User: An exposed tyrosine, flanked by a leucine and near several arginines, marks a site on a SpoVT-AbrB domain-containing protein from Thermoprotei. How does this 67-residue minibinder sit against it?

Target: MDGQELRQRRGAPGYRVTKLPYRVRVYLNNQVLIPANLVRVLGISGLKYAVITVSYNGILITVKGVKLLRTRHTDSRQFTIPREVREAYGIRPGDEIEIIDIKPFRLS

Starting binder: QDPDEVSDSGQRLFHLEIQALPRLDAGNEAGAAAYHQAFLAQASPEERRKAIALYRRLVALWRERNQ

In silico complex, binder last:
């Protein structure tokens, strides 16, 4: 693994993120990345479903029951912004949101 | 494999987007294109089709934001 590629990986969005709030881009297919460092600091590596509060254009939006997808080779997590939320607030790929809070989602 | 896990292919495609967009934002189109070509060199036929479509959308999004 060469040092230039490693530095570029370390410079990837979010690798130095250690706390909330966390500003993140909405990627194509409406995916959002929660960086591995943040997952570890928040202690959420065992969490399958979350309640995530985001800020978008100054509006606080709480999204319940968001599935946190794992990655095989890192501790990062991914989630998709639900269609109903995207349509209600006009959230599109390329926009930025701020993750304010991530909490466990408890059904029972 | 595990339904709660991103597939290896899905993760590689997402990583392509994560690597290319900051290079485009920095005006480094050659660097973004080089990353795209490196991805295509190792992609399966299905991944290749998805990567081409994804990169086209990514460039279009970047150009829209810079008009």
């Amino acid at each position: 693994m060469d040092g230039q590629e490693l530095r570029q990986r370390r410079g990837a969005p979010g690798y130095r993120v250690t706390k909330l709030p966390y500003r993140v881009r909405v990627y194509l297919n409406n995916q959002v990345l929660i960086p591995a460092n943040l997952v570890r600091v928040l202690g959420i590596s065992g969490l399958k479903y979350a309640v995530i509060t985001v800020s978008y254009n100054g509006i606080l939006i709480t999204v319940k029951g968001v599935k946190l997808l794992r990655t095989r080779h890192t501790d990062s997590r991914q989630f998709t912004i639900p269609r109903e939320v995207r349509e209600a607030y006009g959230i599109r790929p390329g926009d930025e949101i701020e993750i304010i809070d991530i909490k466990p989602f408890r059904l029972s | 494999q595990d339904p709660d896990e991103v597939s290896d292919s899905g993760q590689r495609l997402f990583h392509l987007e994560i690597q290319a967009l900051p290079r485009l934002d920095a005006g480094n189109e050659a660097g973004a294109a080089a990353y795209h070509q490196a991805f295509l060199a190792q992609a399966s036929p299905e991944e290749r089709r998805k990567a081409i479509a994804l990169y086209r959308r990514l460039v279009a999004l970047w150009r829209e934001r810079n008009q």

Model: Every structure and outcome here is a computed prediction, with no experiment to confirm it. The binder's acidic opening loop runs along target Lys67 to Arg72, forming salt bridges and backbone hydrogen bonds. In helix 1, binder Phe14, Glu17 and Ile18 gather around that tyrosine, Tyr27, while helix 3 covers target Leu28 and Pro93. This design is the current lead until a mutant outranks it.

User: What does V6S+I18M do, in the binder's loop and helix 1?

Model: Computed binding goes down sharply. Binder Val6 lies against target Leu69, and binder Ile18 against target Pro13 and Tyr27. The mutant cannot be placed reliably, and the effects of its replacements cannot be separated.

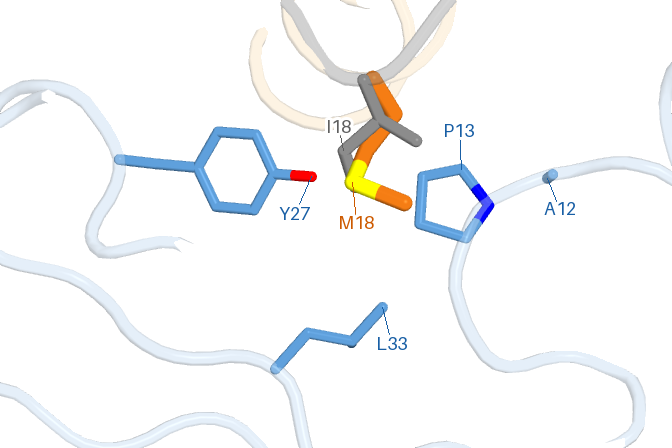
I18M overlaid on the earlier pose near target Pro13 and Tyr27, with the old side chain gray, the new one orange and target residues blue. These views use one predicted model apiece and draw its polar contacts as dashes; the text goes by what most predictions agree on, which may be fewer bonds.

User: And V6E?

Model: It is predicted to be strongly deleterious, leaving no dependable pose. Glutamate might seem suited to such a basic region, but this side chain rests on target Leu69, which probably needs a nonpolar partner.

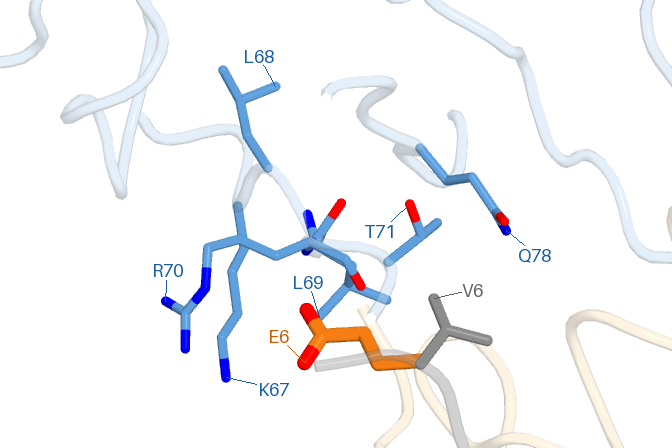
V6E overlaid on the earlier pose, beside target Leu69, Arg70 and Gln78.

User: What about E5Y, next door in the loop?

Model: The replacement is predicted to be neutral and is not kept. Tyrosine gives up the salt bridge to target Arg72 but lies along Arg70, Thr71 and Arg72. That broader contact may offset the losses, which include the bridge from binder Asp2 to target Arg70.

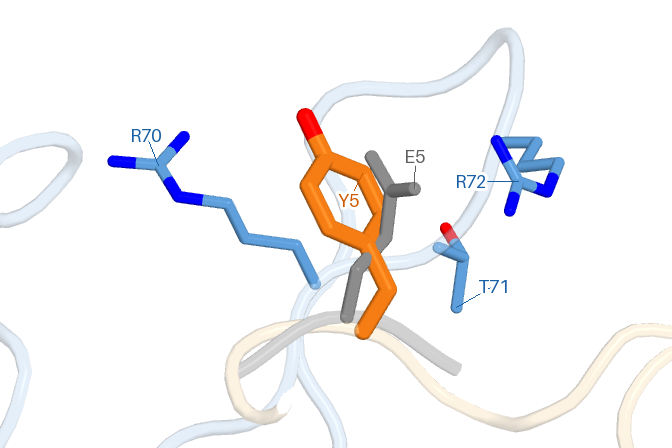
E5Y with target Arg70, Thr71 and Arg72.

User: How does L61F+E64K fare in helix 3?

Model: The pair is expected to reduce affinity. In the current lead, Leu61 meets target Pro93 and Glu64 grazes target Arg92. Lysine could repel that arginine, but the mutant's placement is too uncertain to assign a cause.

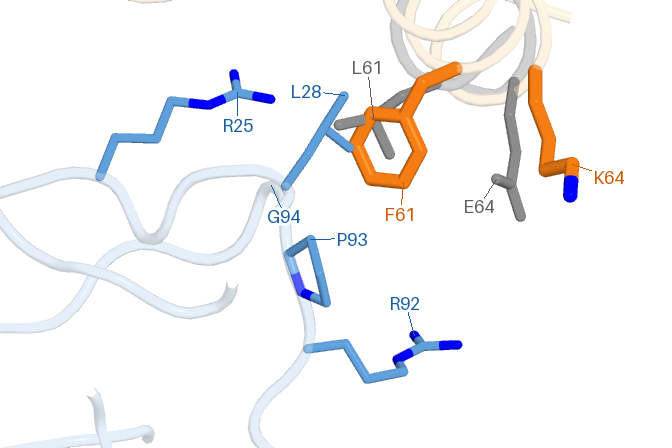
L61F+E64K with target Arg92, Pro93 and Gly94.

User: What happens with E17I in helix 1?

Model: Computed binding drops steeply, and no trustworthy pose emerges. Binder Glu17 rests against target Tyr27 and Leu28 and hydrogen-bonds to the Leu28 backbone. An isoleucine side chain cannot make that bond, a likely reason for the drop.

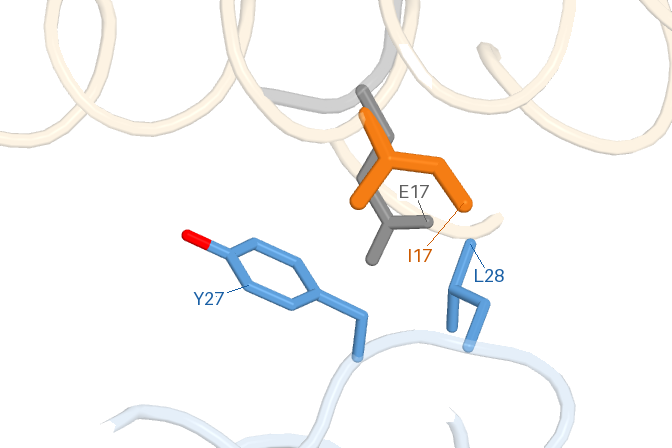
E17I superimposed on the earlier pose, with target Tyr27 and Leu28.

User: And E17L+R57Y?

Model: This mutant is expected to reduce affinity greatly, and its position is unresolved. Leucine also removes the polar group at 17, which fits the same reasoning. However, replacing binder Arg57, which touches target Leu28 from helix 3, may contribute.

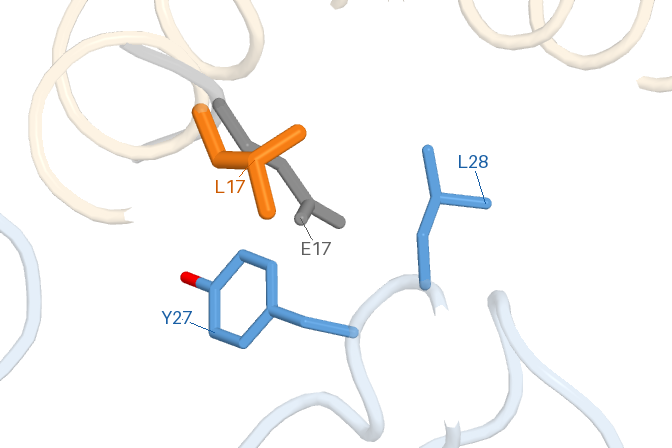
E17L superimposed on the earlier pose, with target Tyr27 and Leu28.

User: What does E17Q give?

Model: Computed binding goes up, making this the current lead. Glutamine preserves the contacts with target Tyr27 and Leu28, including the hydrogen bond to the backbone, and binder Gln11 gains a bond to target Gln78. A neutral amide plausibly costs less to bury than a carboxylate, while still bonding as isoleucine and leucine cannot.

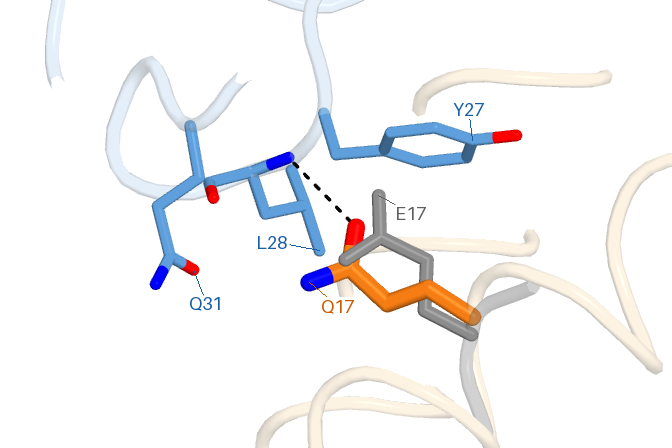
E17Q with target Tyr27, Leu28 and Gln31.

User: How about D4E+L58V, in the loop and helix 3?

Model: Together they are predicted to be highly deleterious, with no reliable complex. Binder Asp4 forms salt bridges with target Lys48 and Lys67, and binder Leu58 touches target Leu28. Both replacements conserve chemistry but alter reach, so either could spoil the fit.

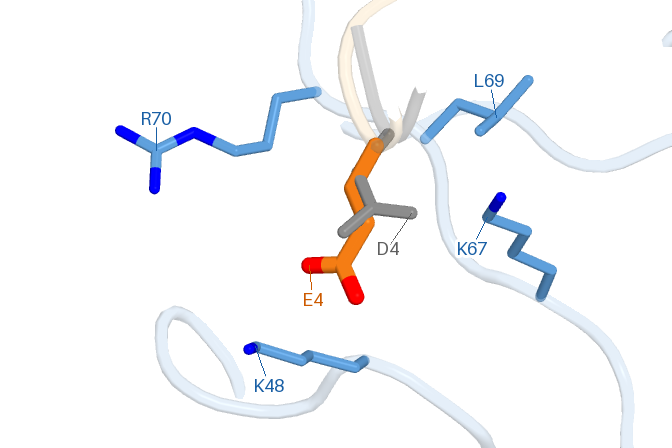
D4E with target Lys48, Lys67 and Arg70.

User: What is the effect of V6L?

Model: Computed binding goes down. Leucine retains the backbone pairing with target Arg70 but trades Leu69 for Gln78, which loses its bond to binder Gln11. Being nonpolar is apparently insufficient here, and valine's compact shape may matter too.

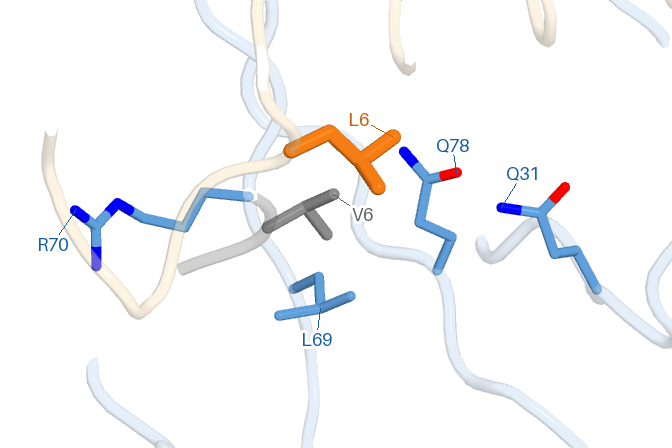
V6L with target Leu69, Arg70 and Gln78.

User: And L58W?

Model: A large reduction in affinity is expected. Tryptophan contacts target Tyr27 instead of Leu28, and other contacts disappear, including binder Phe14 with target Gln31 and binder Arg65 with target Gly94. The bulky ring probably shifts how the helices sit.

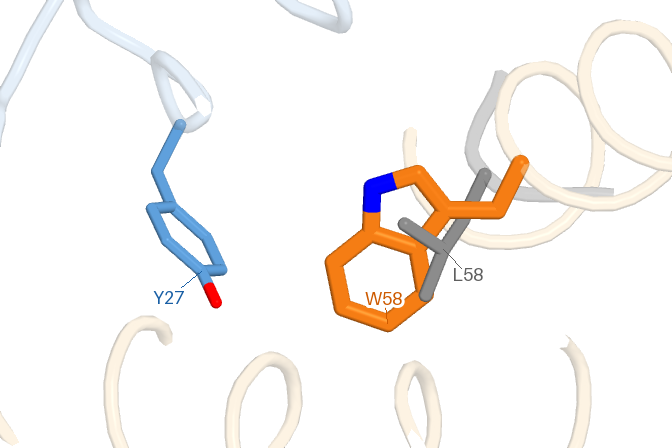
L58W near target Tyr27, with the old binder laid onto the new pose.

User: What does L61F do alone?

Model: It is predicted to be deleterious. The ring keeps leucine's contacts with target Pro93 and Gly94 and adds Arg92, while binder Gln11 loses its bond to target Gln78. The local contacts offer no clear explanation.

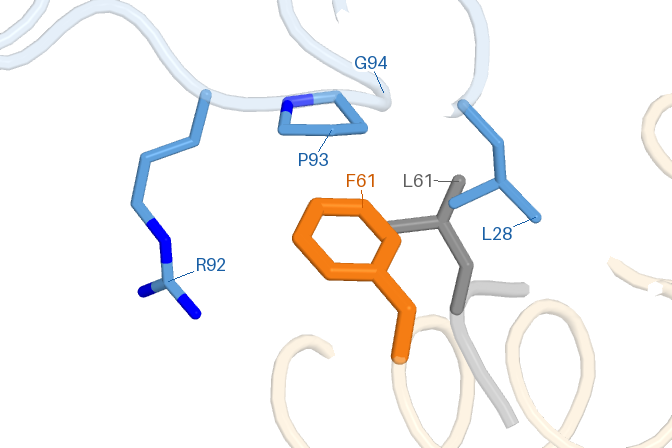
L61F with target Arg92, Pro93 and Gly94.

User: What about D8E+L21F, both in helix 1?

Model: This pair is expected to enhance affinity and joins E17Q in the current lead. Binder Glu8 keeps the salt bridge to target Arg72 and now lies against it too. Binder Phe21 retains target Tyr27 and Arg25, good partners for an aromatic ring, and reaches Gly94. Binder Gln11 also switches its hydrogen bond from target Gln78 to the Arg72 backbone. Either replacement could be responsible.

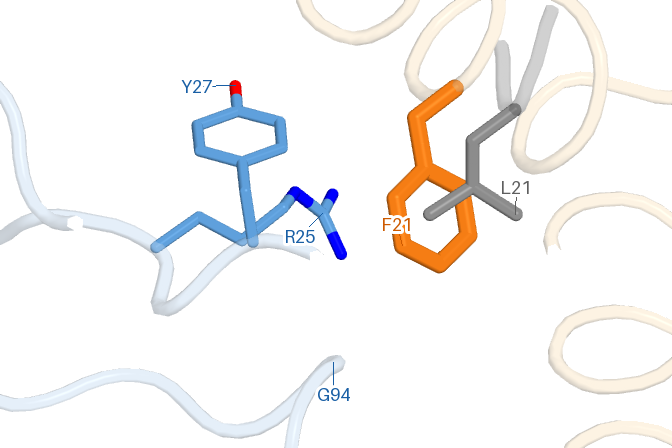
L21F with target Arg25, Tyr27 and Gly94.

User: And P22D, in the same helix?

Model: It is predicted to be beneficial and is carried forward. Proline has no lasting target contact and aspartate only brushes target Pro13, so the effect may be indirect, perhaps through a relaxed helix. Binder Phe39 and Lys50 now meet target Leu28 as binder Leu58 leaves it, and binder Phe21 loses target Gly94.

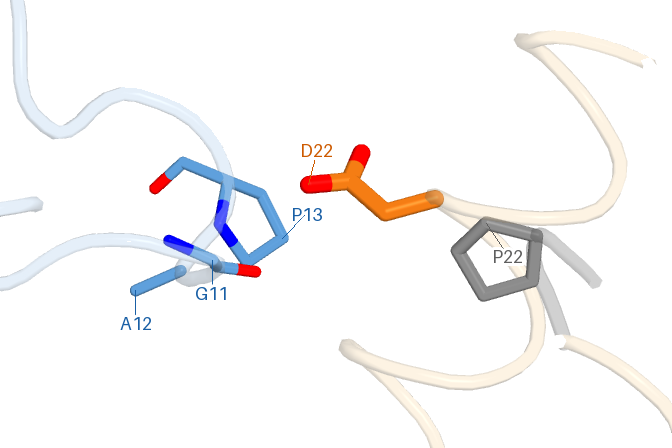
P22D with target Gly11, Ala12 and Pro13.

User: How does Q11M+D22G compare?

Model: Computed binding falls. Methionine at binder position 11 still touches target Thr71 but loses glutamine's contact with Arg72 and the bond to its backbone. Glycine makes no persistent contact and may loosen helix 1, so both replacements are suspects.

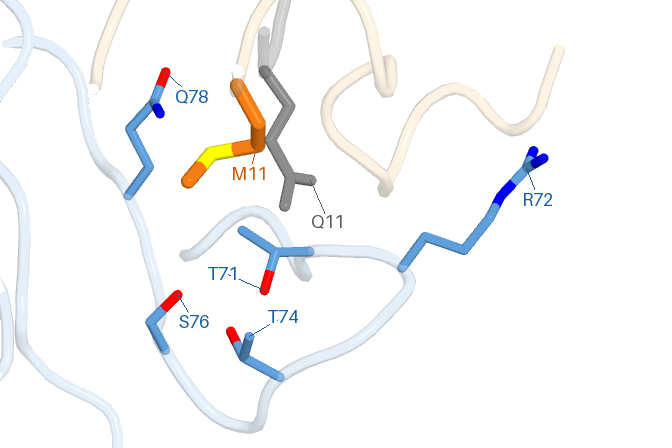
Q11M with target Thr71, Arg72 and Gln78.

User: What happens with K50T in helix 3?

Model: It is expected to reduce affinity substantially. Lysine and threonine both touch target Leu28, so the contacts do not explain this. Threonine's shorter reach and weaker preference for helices are possible causes.

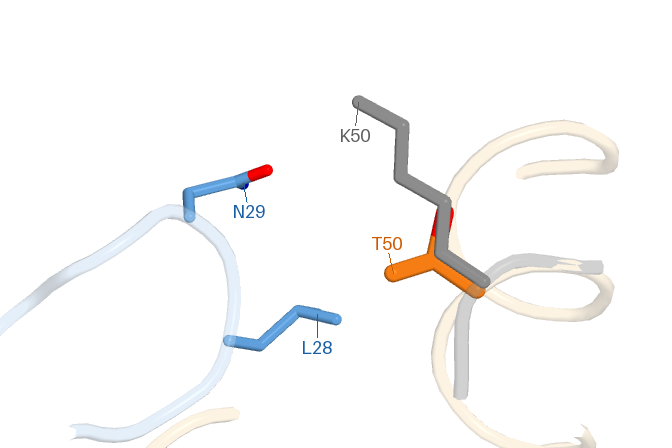
K50T with target Leu28 and Asn29.

User: And E5D+F14S?

Model: Computed binding goes far down. Binder Asp5 loses target Arg72 and bridges to Arg70 instead. Binder Ser14 keeps target Tyr27 and hydrogen-bonds to Gln78, but lacks phenylalanine's contacts with Gln31 and Leu33. Uncovering that patch could be costly, though the loop replacement may share the blame.

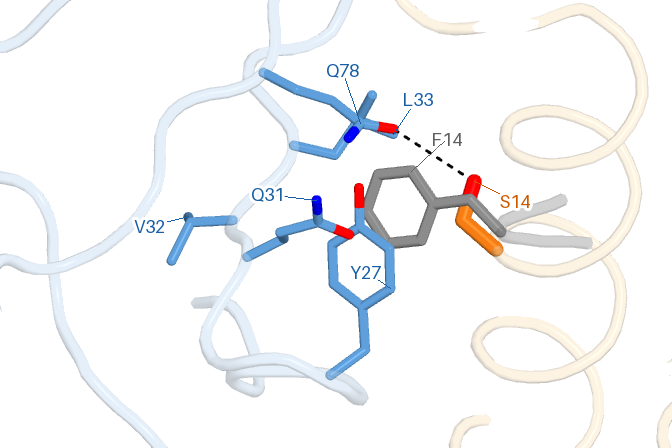
F14S with target Tyr27, Gln31, Leu33 and Gln78.

User: What does R23H do in helix 1?

Model: Computed binding is essentially unchanged, so the current lead stays. Arginine only skims target Gly11 and histidine has no regular partner, suggesting a peripheral position.

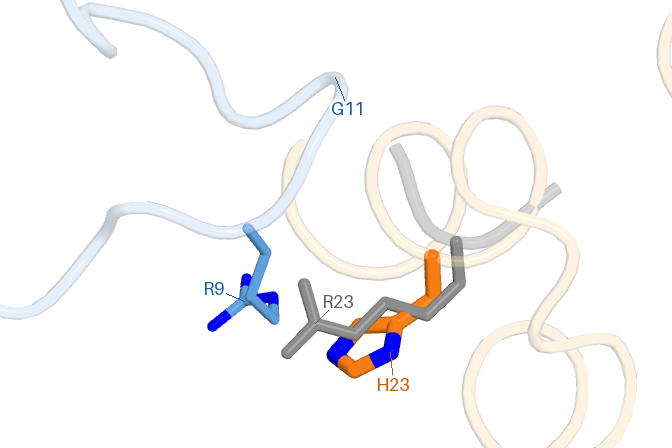
R23H with target Arg9 and Gly11.

User: How about F14I+E47D, in helices 1 and 3?

Model: The mutant is expected to enhance affinity and becomes the current lead. Binder Ile14 gives up target Gln78 but still covers Tyr27, Gln31 and Leu33. Where binder Glu47 hardly reaches the target, Asp47 settles against Leu28 and hydrogen-bonds to Asn29, which also gains a bond from binder Lys50. These polar contacts may explain the gain, but neither replacement appears alone.

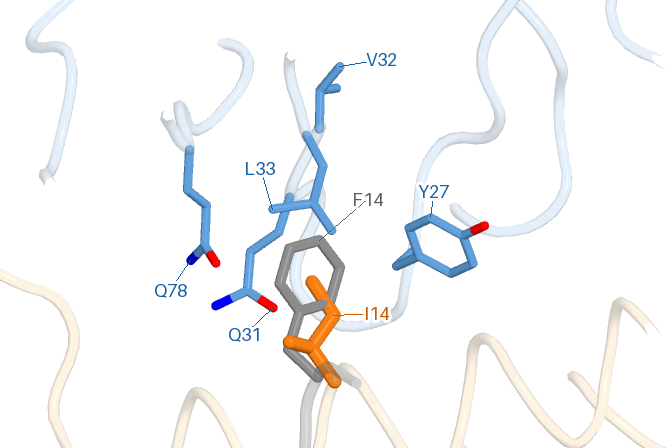
F14I with target Tyr27, Gln31, Leu33 and Gln78.

User: And L54Y in helix 3?

Model: It is predicted to be severely deleterious. Tyrosine keeps leucine's contact with target Pro93 and adds Leu28, and binder Arg57 gains a salt bridge to target Asp95. However, binder Arg65 comes close to target Arg25, so repulsion or crowding may outweigh those additions.

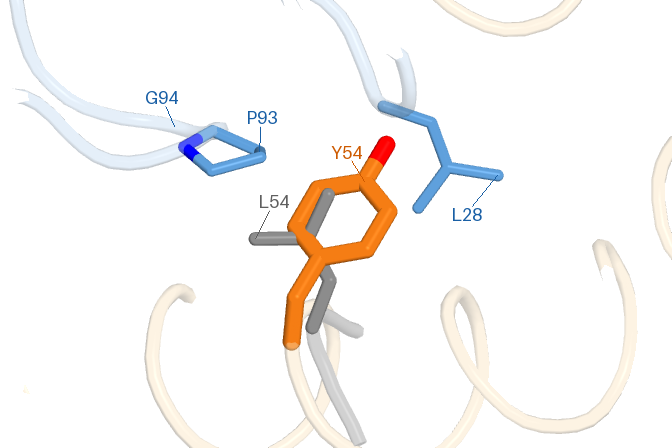
L54Y with target Leu28, Pro93 and Gly94.

User: Which design comes out best overall?

Model: The one carrying D8E+F14I+E17Q+L21F+P22D+E47D. Its computed binding is far above that of the start, and its interface is predicted with confidence.

Final binder: QDPDEVSESGQRLIHLQIQAFDRLDAGNEAGAAAYHQAFLAQASPEDRRKAIALYRRLVALWRERNQ

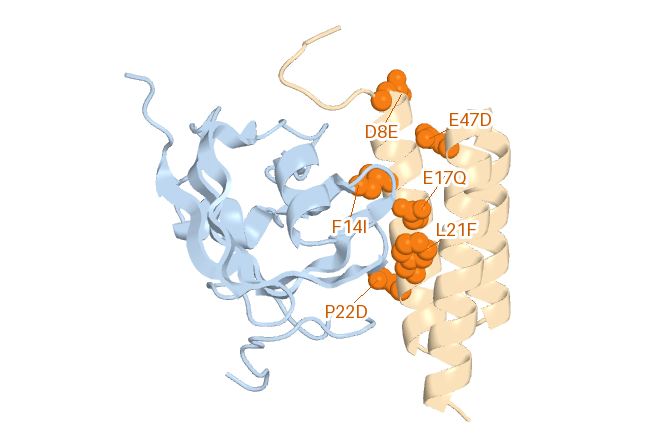
The final complex, with the target pale blue, the binder pale orange and side chains that differ from the start as orange spheres.

User: What does this target want from a binder?

Model: The predictions favor an acidic loop that pairs with the backbone of target Arg70. Binder Asp2, Asp4 and Glu5 supply salt bridges to the surrounding lysines and arginines, while a compact Val6 covers target Leu69.

In binder helix 1, they favor nonpolar side chains at 14, 18 and 21 around target Tyr27, and aspartate over proline at 22. Glutamines at 11 and 17 bond to the target backbone at Arg72 and Leu28, with the clearest support for Gln17. In helix 3, binder Asp47 and Lys50 cover target Leu28 and bond to Asn29. Binder Glu8, Ile14, Phe21 and Asp47 arrive in pairs, so their individual value is uncertain.

The predictions argue against glutamate or leucine at binder position 6, a purely nonpolar side chain at 17, threonine at 50, and bulky aromatics in place of the leucines at 54, 58 and 61, even where a ring adds contacts.